Q: The target is a transglutaminase-like enzyme from Bacillota.

Target sequence: MMKNTLELYLEHDIMTKVNTMKSMVADIPKDIKTIVAYVQNILLHQHWAKAYGLELSEERKKEPFIRSFEEKLIFLNKMGFNHVSEQRSNENKMVSICRDFSVVASALCREAGIPARARCGFATYFEEGKYIDHWVLEYWNSKEQRWIMVDAQLDELQQKALKLPFDPLNVPEEYFLTGPRAWLICVKENAIPSRSVFLSGGDMSICNAI

Starting binder sequence: MSLKEILKEEAEKINKASKEEVKSVQDEYAKKVLEKIGLSEDDPGYKRFARFLHNMFDELRINGESVDVFF

Backbone model:
Amino acid sequence: MMKNTLELYLEHDIMTKVNTMKSMVADIPKDIKTIVAYVQNILLHQHWAKAYGLELSEERKKEPFIRSFEEKLIFLNKMGFNHVSEQRSNENKMVSICRDFSVVASALCREAGIPARARCGFATYFEEGKYIDHWVLEYWNSKEQRWIMVDAQLDELQQKALKLPFDPLNVPEEYFLTGPRAWLICVKENAIPSRSVFLSGGDMSICNAI
Amino acid sequence: MSLKEILKEEAEKINKASKEEVKSVQDEYAKKVLEKIGLSEDDPGYKRFARFLHNMFDELRINGESVDVFF
């Protein structure tokens, strides 16, 4: 277990490997803004479909069950995508959930040589005063020497609808509590009786109930 | 069995599980973790915490991480 921490997040494993689908991800720019745009080109969030003017068939609602990046690329290729950079109308994107945006963003970053990881946790920017289960991307910014959180799901429509008060390419720490941090608070601080900041938001009582 | 040992065993079984089996393994071990911390199916928050645990293990698989990141 002597891997460099950043090296771990440059390597692909079962969920992010591409194998035979390398042409779909050829020449990914080493640029987080472009990578996030690619994610938004190919994925449509199932629970936002009505905001995009779409009604999803029951068959389309099964697309989020396709979990690994390689399987997603195979599905996208069968839908007629030849590369992840191709833009399509929202009805012709792959139906997904927030975790899928993090998987794809993570995988594309790693393809481009950017250390990256998916992060589950709790967002405060979907509903005032509530912690909402959510997924983001973290990437290593070598210039700033830190991990930066990115919400790859938040395109222009979602940002406007949420009146988002920050740049989704740089999610401030106060807006997202990562799963590992929530776990440490709940487990190490004996959080079942605890009144931690994570658990103070009314509906966010998961650690209080623990 | 300690909480860390339960989580390590779950991670090993998930890595060996078929795609069809992963959910069942996750459900089994979520129950063990919740019992270890004293939460029962009747408690408020049981389902939300179980979902949180599933997410934490999904994160490990996506990232190629070990359970050591929990500690």

All structures and binding effects here are computed, and only experiments could confirm them.

In the binder, Lys19 forms a salt bridge with the target's Glu71, Arg61 grazes its Ile14 and Met15, and Asn63 meets its Arg110, Arg117 and Ala118. Is Lys19Val + Arg61Lys + Asn63Leu predicted to strengthen or weaken binding?

A: Predicted to weaken it greatly, and no reliable bound structure emerges. Losing charged and polar partners may matter, but no single mutation can be blamed.

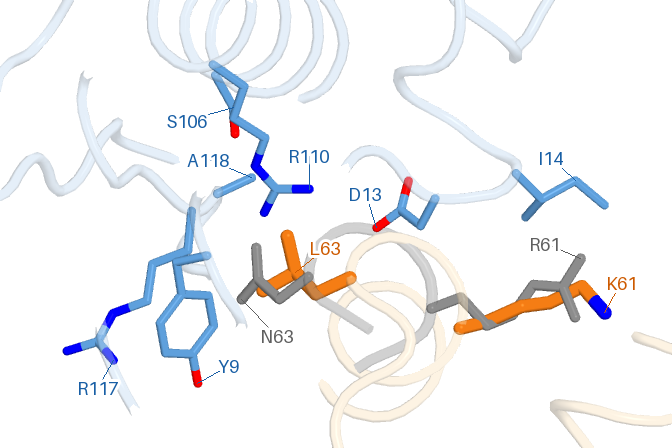
Asn63Leu and Arg61Lys near the target's Ile14, Arg110 and Arg117, with old side chains gray, new ones orange and target residues blue. The close-ups each come from a single predicted structure, whose polar contacts are dashed; the text counts only contacts that most of the models share.

Q: Gly45, in a binder loop, has no steady target contact. Does Gly45Lys leave the target bound more firmly?

A: No, less firmly, by prediction. Lysine hydrogen-bonds to the backbone of the target's Asn208, but that may not repay the loss of glycine's compactness and flexibility.

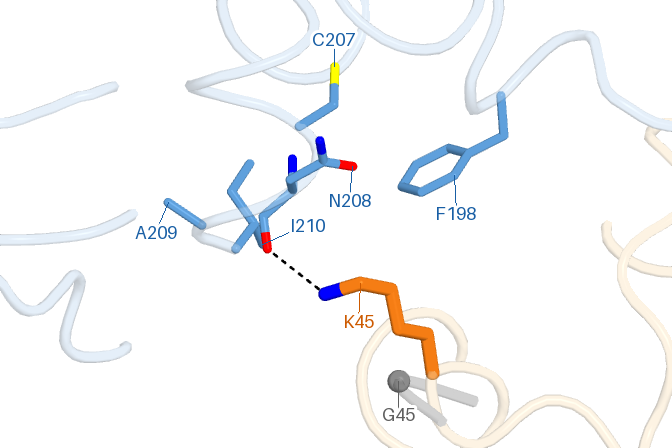
Gly45Lys near the target's Phe198 and Asn208.

Q: Leu7, in the binder's first helix, rests on the target's Trp183. Is Leu7Met + Gly45Ala a stronger binder?

A: No, it is predicted to bind about as well. Methionine keeps the Trp183 contact and alanine makes no lasting one. The starting binder remains the working design.

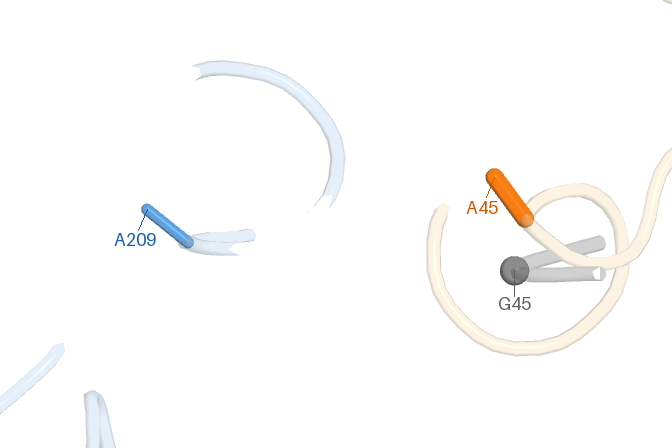
Gly45Ala near the target's Ala209.

Q: On the binder's third helix, Phe52 sits against the target's Phe122 and Trp183, Asn55 against its Cys120 and Trp135, and Ile62 against its Met15, Arg99, Val103 and Trp135. Phe52Asp + Asn55Leu + Ile62Phe: good idea or bad?

A: Bad idea; predicted binding collapses, leaving no dependable placement. Burying a charge among aromatic rings is probably costly, though either other mutation could contribute.

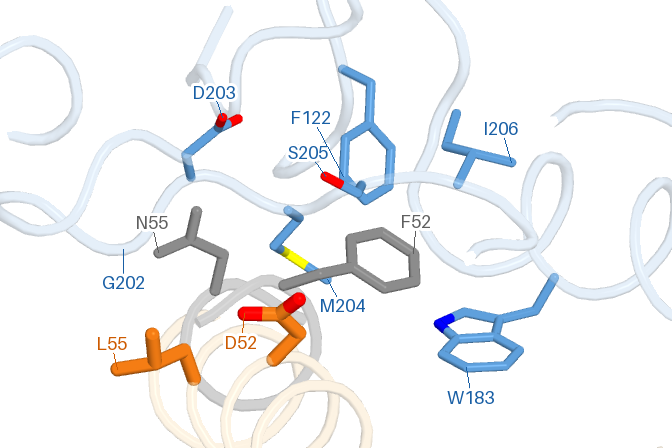
Phe52Asp and Asn55Leu with the target's Phe122 and Trp183.

Q: Binder Glu59 salt-bridges the target's Arg119, hydrogen-bonds to its Cys120 backbone and lies against its Ala118 and Trp135. Would Glu59Leu lose grip?

A: No, its predicted grip tightens. Leucine gives up both polar bonds but keeps those neighbors and adds the target's Pro180. This largely nonpolar pocket probably prefers hydrocarbon to a charge that must shed water. This mutant becomes the working design.

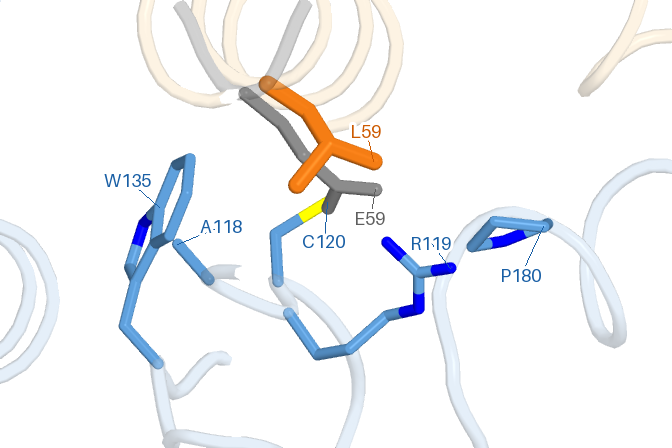
Glu59Leu among the target's Arg119, Cys120, Trp135 and Pro180.

Q: Binder Asn55 nestles against the target's Cys120 and Trp135. Is Asn55Ser predicted to strengthen or weaken binding?

A: Predicted to weaken it sharply, with no trustworthy complex. Serine may be too short to fill the space, and it also changes the polar group on offer.

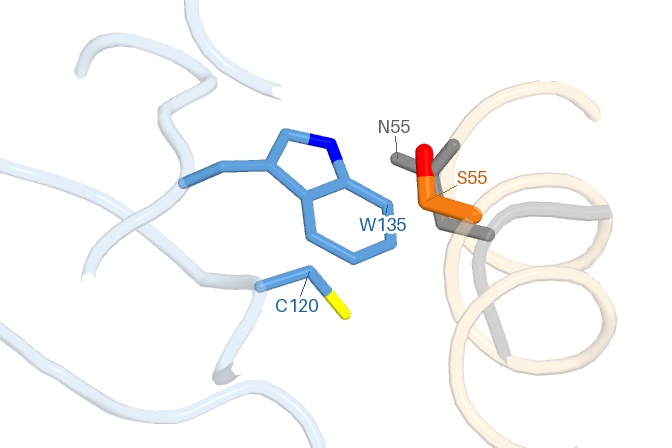
Asn55Ser beside the target's Cys120 and Trp135.

Q: Binder Leu3 and Phe49 both touch the target's Trp183, and Phe49 also reaches its Cys186 and Phe198. Does Leu3Ile + Phe49Leu hold the target more firmly?

A: No, far less firmly in the prediction. Both still touch Trp183, but the Cys186 contact goes, and binder Phe52 and Met56 lose some packing. Leucine may replace the ring poorly, though its effect is not isolated.

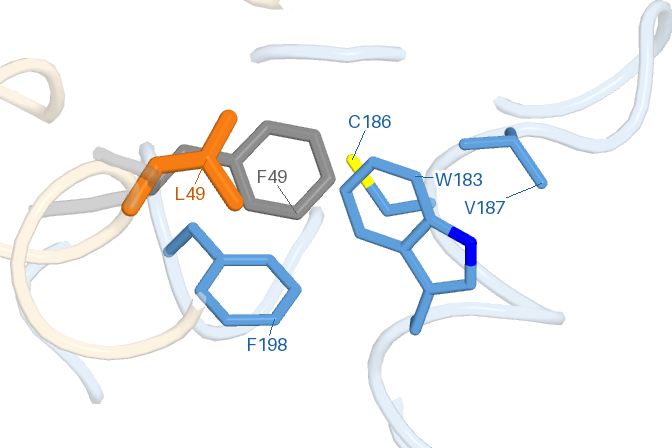
Phe49Leu among the target's Trp183, Cys186 and Phe198.

Q: In the working design, Gly45 now skims the target's Phe198 and Leu199. Is Gly45Lys a stronger binder in this setting?

A: No, it is predicted to be much weaker. Lysine again bonds to the target's Asn208, while binder Arg48 and Phe49 lose the target's Phe198. The long side chain seems to draw this region away from better contacts.

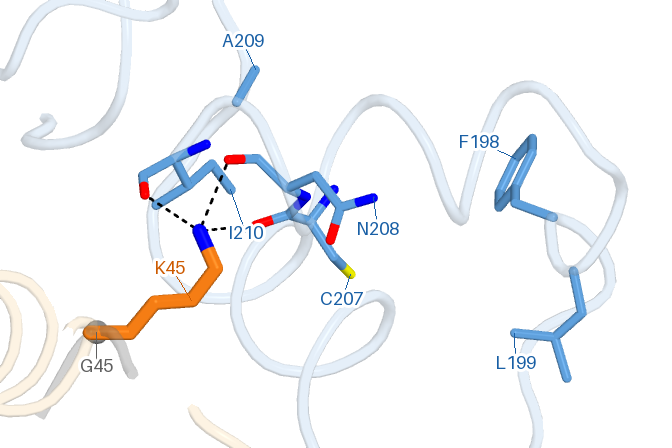
Gly45Lys near the target's Phe198, Leu199 and Asn208.

Q: Binder Asn55 and Ile62 both lean on the target's Trp135. Asn55Val + Ile62Val: good idea or bad?

A: Bad idea; predicted binding plunges, and the binder finds no convincing position. Valine could leave a gap at 62, but every mutant replacing Asn55 has fared this way, so that change may suffice.

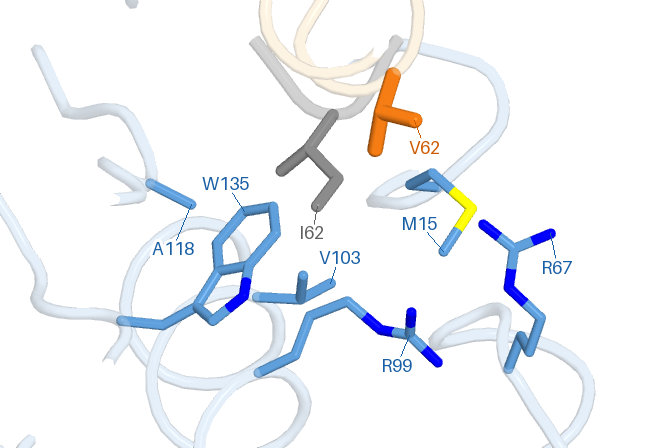
Ile62Val near the target's Met15, Val103 and Trp135.

Q: Binder Leu59 fills the pocket by the target's Cys120, Trp135 and Pro180, while binder Asp68 has no regular partner. Would Leu59Phe + Asp68Glu lose grip?

A: Yes, its predicted grip loosens drastically, without a credible bound arrangement. The ring may overfill the pocket, although Asp68Glu is not ruled out.

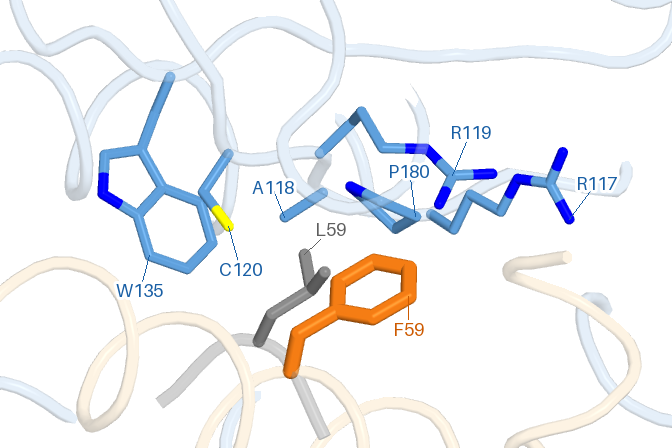
Leu59Phe among the target's Cys120, Trp135 and Pro180.

Q: Binder Asp58 salt-bridges the target's Arg67 and Arg99. In the binder's tail, Val69 brushes the target's Pro180 and Phe70 contacts its Trp183. Is Asp58Glu + Val69Thr + Phe70Leu predicted to strengthen or weaken binding?

A: Predicted to weaken it. Glutamate keeps only the Arg67 bridge, while Thr69 meets the target's Leu8 and Leu70 its Pro180. Aspartate's shorter reach may suit the arginine pair better, but the tail changes too.

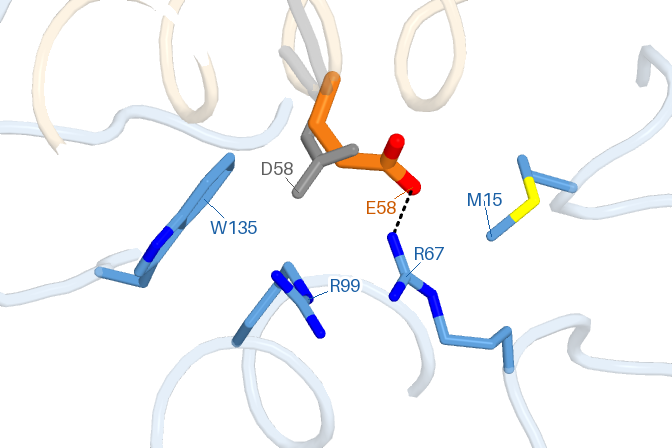
Asp58Glu near the target's Arg67, Arg99 and Trp135.

Q: Binder Glu10 and Ala11, in the first helix, and Ser18, in the following loop, make no stable target contacts. Does Glu10Ala + Ala11Lys + Ser18Gly bind more firmly?

A: Yes, more firmly, as predicted. The new residues also stay clear of the target, so their contacts don't explain it. Elsewhere, binder Ile37, Leu39 and Pro44 gain the target's Trp183, Arg195 and Leu199, respectively, perhaps through a small structural adjustment. All three mutations join the working design.

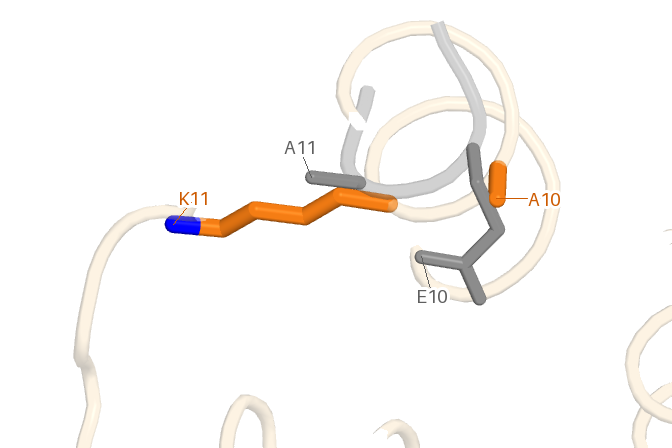
Glu10Ala and Ala11Lys, with no target residue close enough to draw.

Q: Binder Gly45 lightly touches the target's Leu199. Arg48 salt-bridges its Asp133 and bonds to its Tyr131 and Val197 backbones, and Met56 covers its Cys120, Gly179 and Pro180. Is Gly45Gln + Arg48Lys + Met56Leu a stronger binder?

A: No, it is predicted to be weaker. Gln45 and Lys48 bond to the target's backbone at Cys207 and Ile210, and Leu56 trades Cys120 for Trp183. Lysine keeps none of arginine's network, a plausible cost among the three.

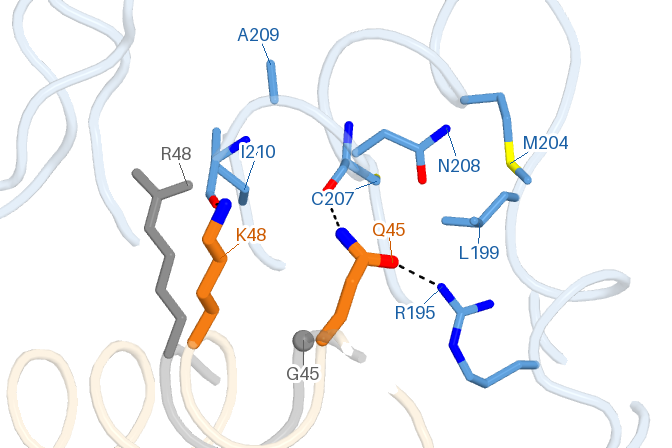
Arg48Lys and Gly45Gln near the target's Leu199, Cys207 and Ile210.

Q: Binder Phe49 lies against the target's Trp183, Arg195 and Phe198. Phe49Trp: good idea or bad?

A: Bad idea; predicted binding drops. Tryptophan keeps Trp183 and reaches the target's Val187, but loses the other two, and binder Arg48 sheds contacts. With the leucine mutant, this suggests the site fits phenylalanine's size and shape.

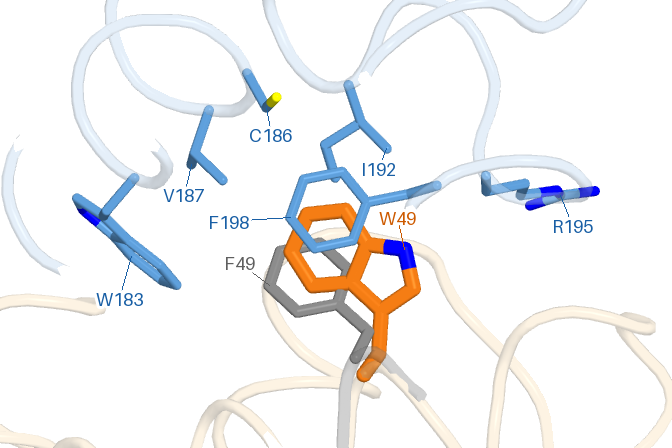
Phe49Trp among the target's Trp183, Val187 and Phe198.

Q: Binder Pro44 and Gly45 lie by the target's Leu199, and Asn63 meets its Arg117 and Ala118. Would Pro44Leu + Gly45Leu + Asn63Glu lose grip?

A: Yes, its predicted grip loosens greatly. Glu63 gains a salt bridge with the target's Arg110, but both leucines leave Leu199 and the binder shifts position. Reshaping the loop may outweigh the new bridge.

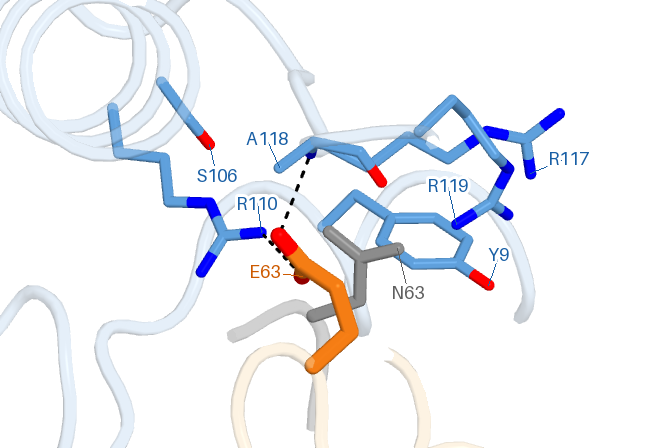
Asn63Glu near the target's Arg110, Arg117 and Ala118.

Q: Binder loop residue Leu39 touches the target's Arg195, and Phe70 rests on its Trp183 with a backbone hydrogen bond. Is Leu39His + Phe70Leu predicted to strengthen or weaken binding?

A: Predicted to strengthen it, and both are carried forward. His39 only grazes the target's Leu199, and Leu70 its Arg119 and Pro180. The gain may be indirect: binder Phe49 reaches the target's Val187, and binder Arg61 forms backbone bonds with its Ile14 and Met15. Phe70Leu also appears in a weaker mutant, so it cannot take the credit alone.

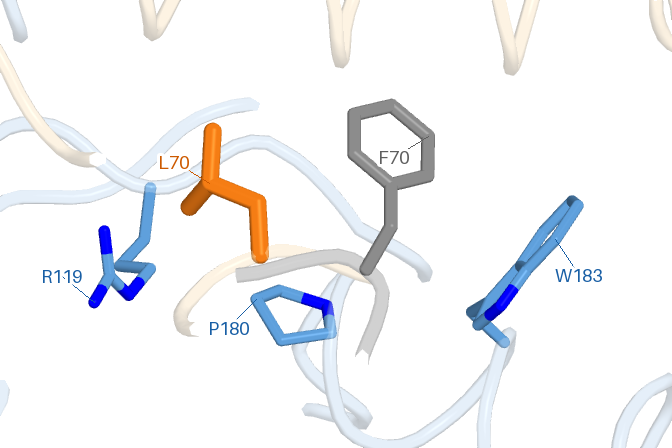
Phe70Leu near the target's Arg119, Pro180 and Trp183.

Q: Binder Leu53 touches the target's Trp183, and Met56 its Cys120, Gly179 and Pro180. Does Leu53Ile + Met56Phe hold the target more firmly?

A: No, it is predicted to hold far less firmly. Ile53 keeps Trp183, but Phe56 scarcely reaches Cys120 and loses the rest, and binder Arg61's backbone bonds vanish. A rigid ring may fit poorly where methionine can bend, though isoleucine could contribute.

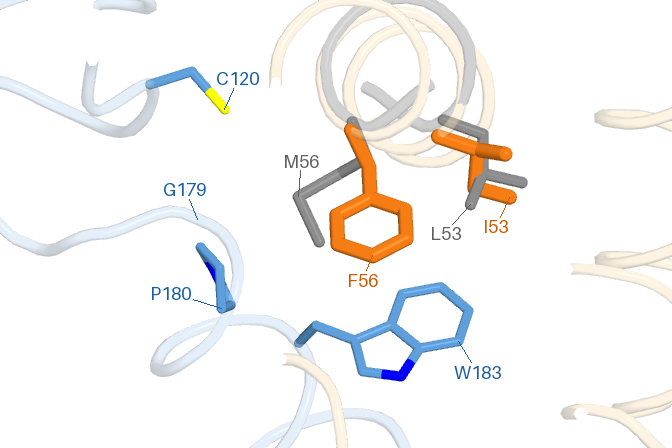
Met56Phe and Leu53Ile near the target's Cys120, Pro180 and Trp183.

Q: Which design is best overall?

A: The one carrying Glu10Ala + Ala11Lys + Ser18Gly + Leu39His + Glu59Leu + Phe70Leu. It is predicted to bind far better than the start, with a confidently modelled interface.

Final sequence: MSLKEILKEAKEKINKAGKEEVKSVQDEYAKKVLEKIGHSEDDPGYKRFARFLHNMFDLLRINGESVDVLF

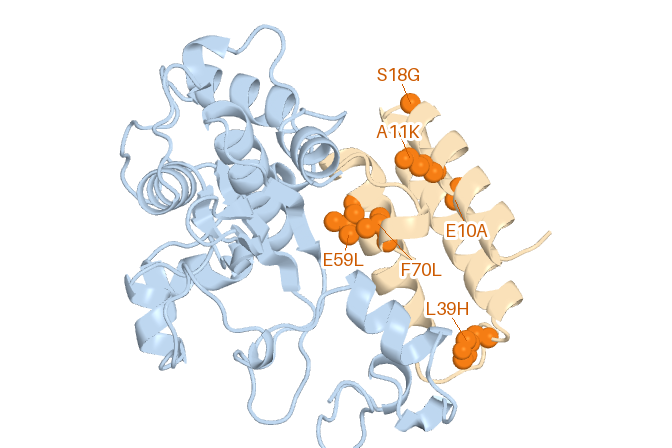
The final complex, target pale blue and binder pale orange, with side chains that differ from the start as orange spheres.

Q: What does this target want from a binder?

A: The predictions favor a closely fitted third helix. Binder Phe49, Phe52, Leu53 and Met56 cover the target's nonpolar surface around Pro180, Trp183 and Phe198, while Asn55, Leu59 and Ile62 surround its Trp135. Arg48 and Arg51 answer the target's Asp133, and Asp58 pairs with its Arg67 and Arg99.

The clearest single-position lessons are leucine over glutamate at 59, asparagine over serine at 55, phenylalanine over tryptophan at 49, and a small residue at 45. Less certainly, the predictions disfavor rings at 56 and 59, a charge at 52 and lysine at 48. A new hydrogen bond or salt bridge may not pay if it disturbs the surrounding fit.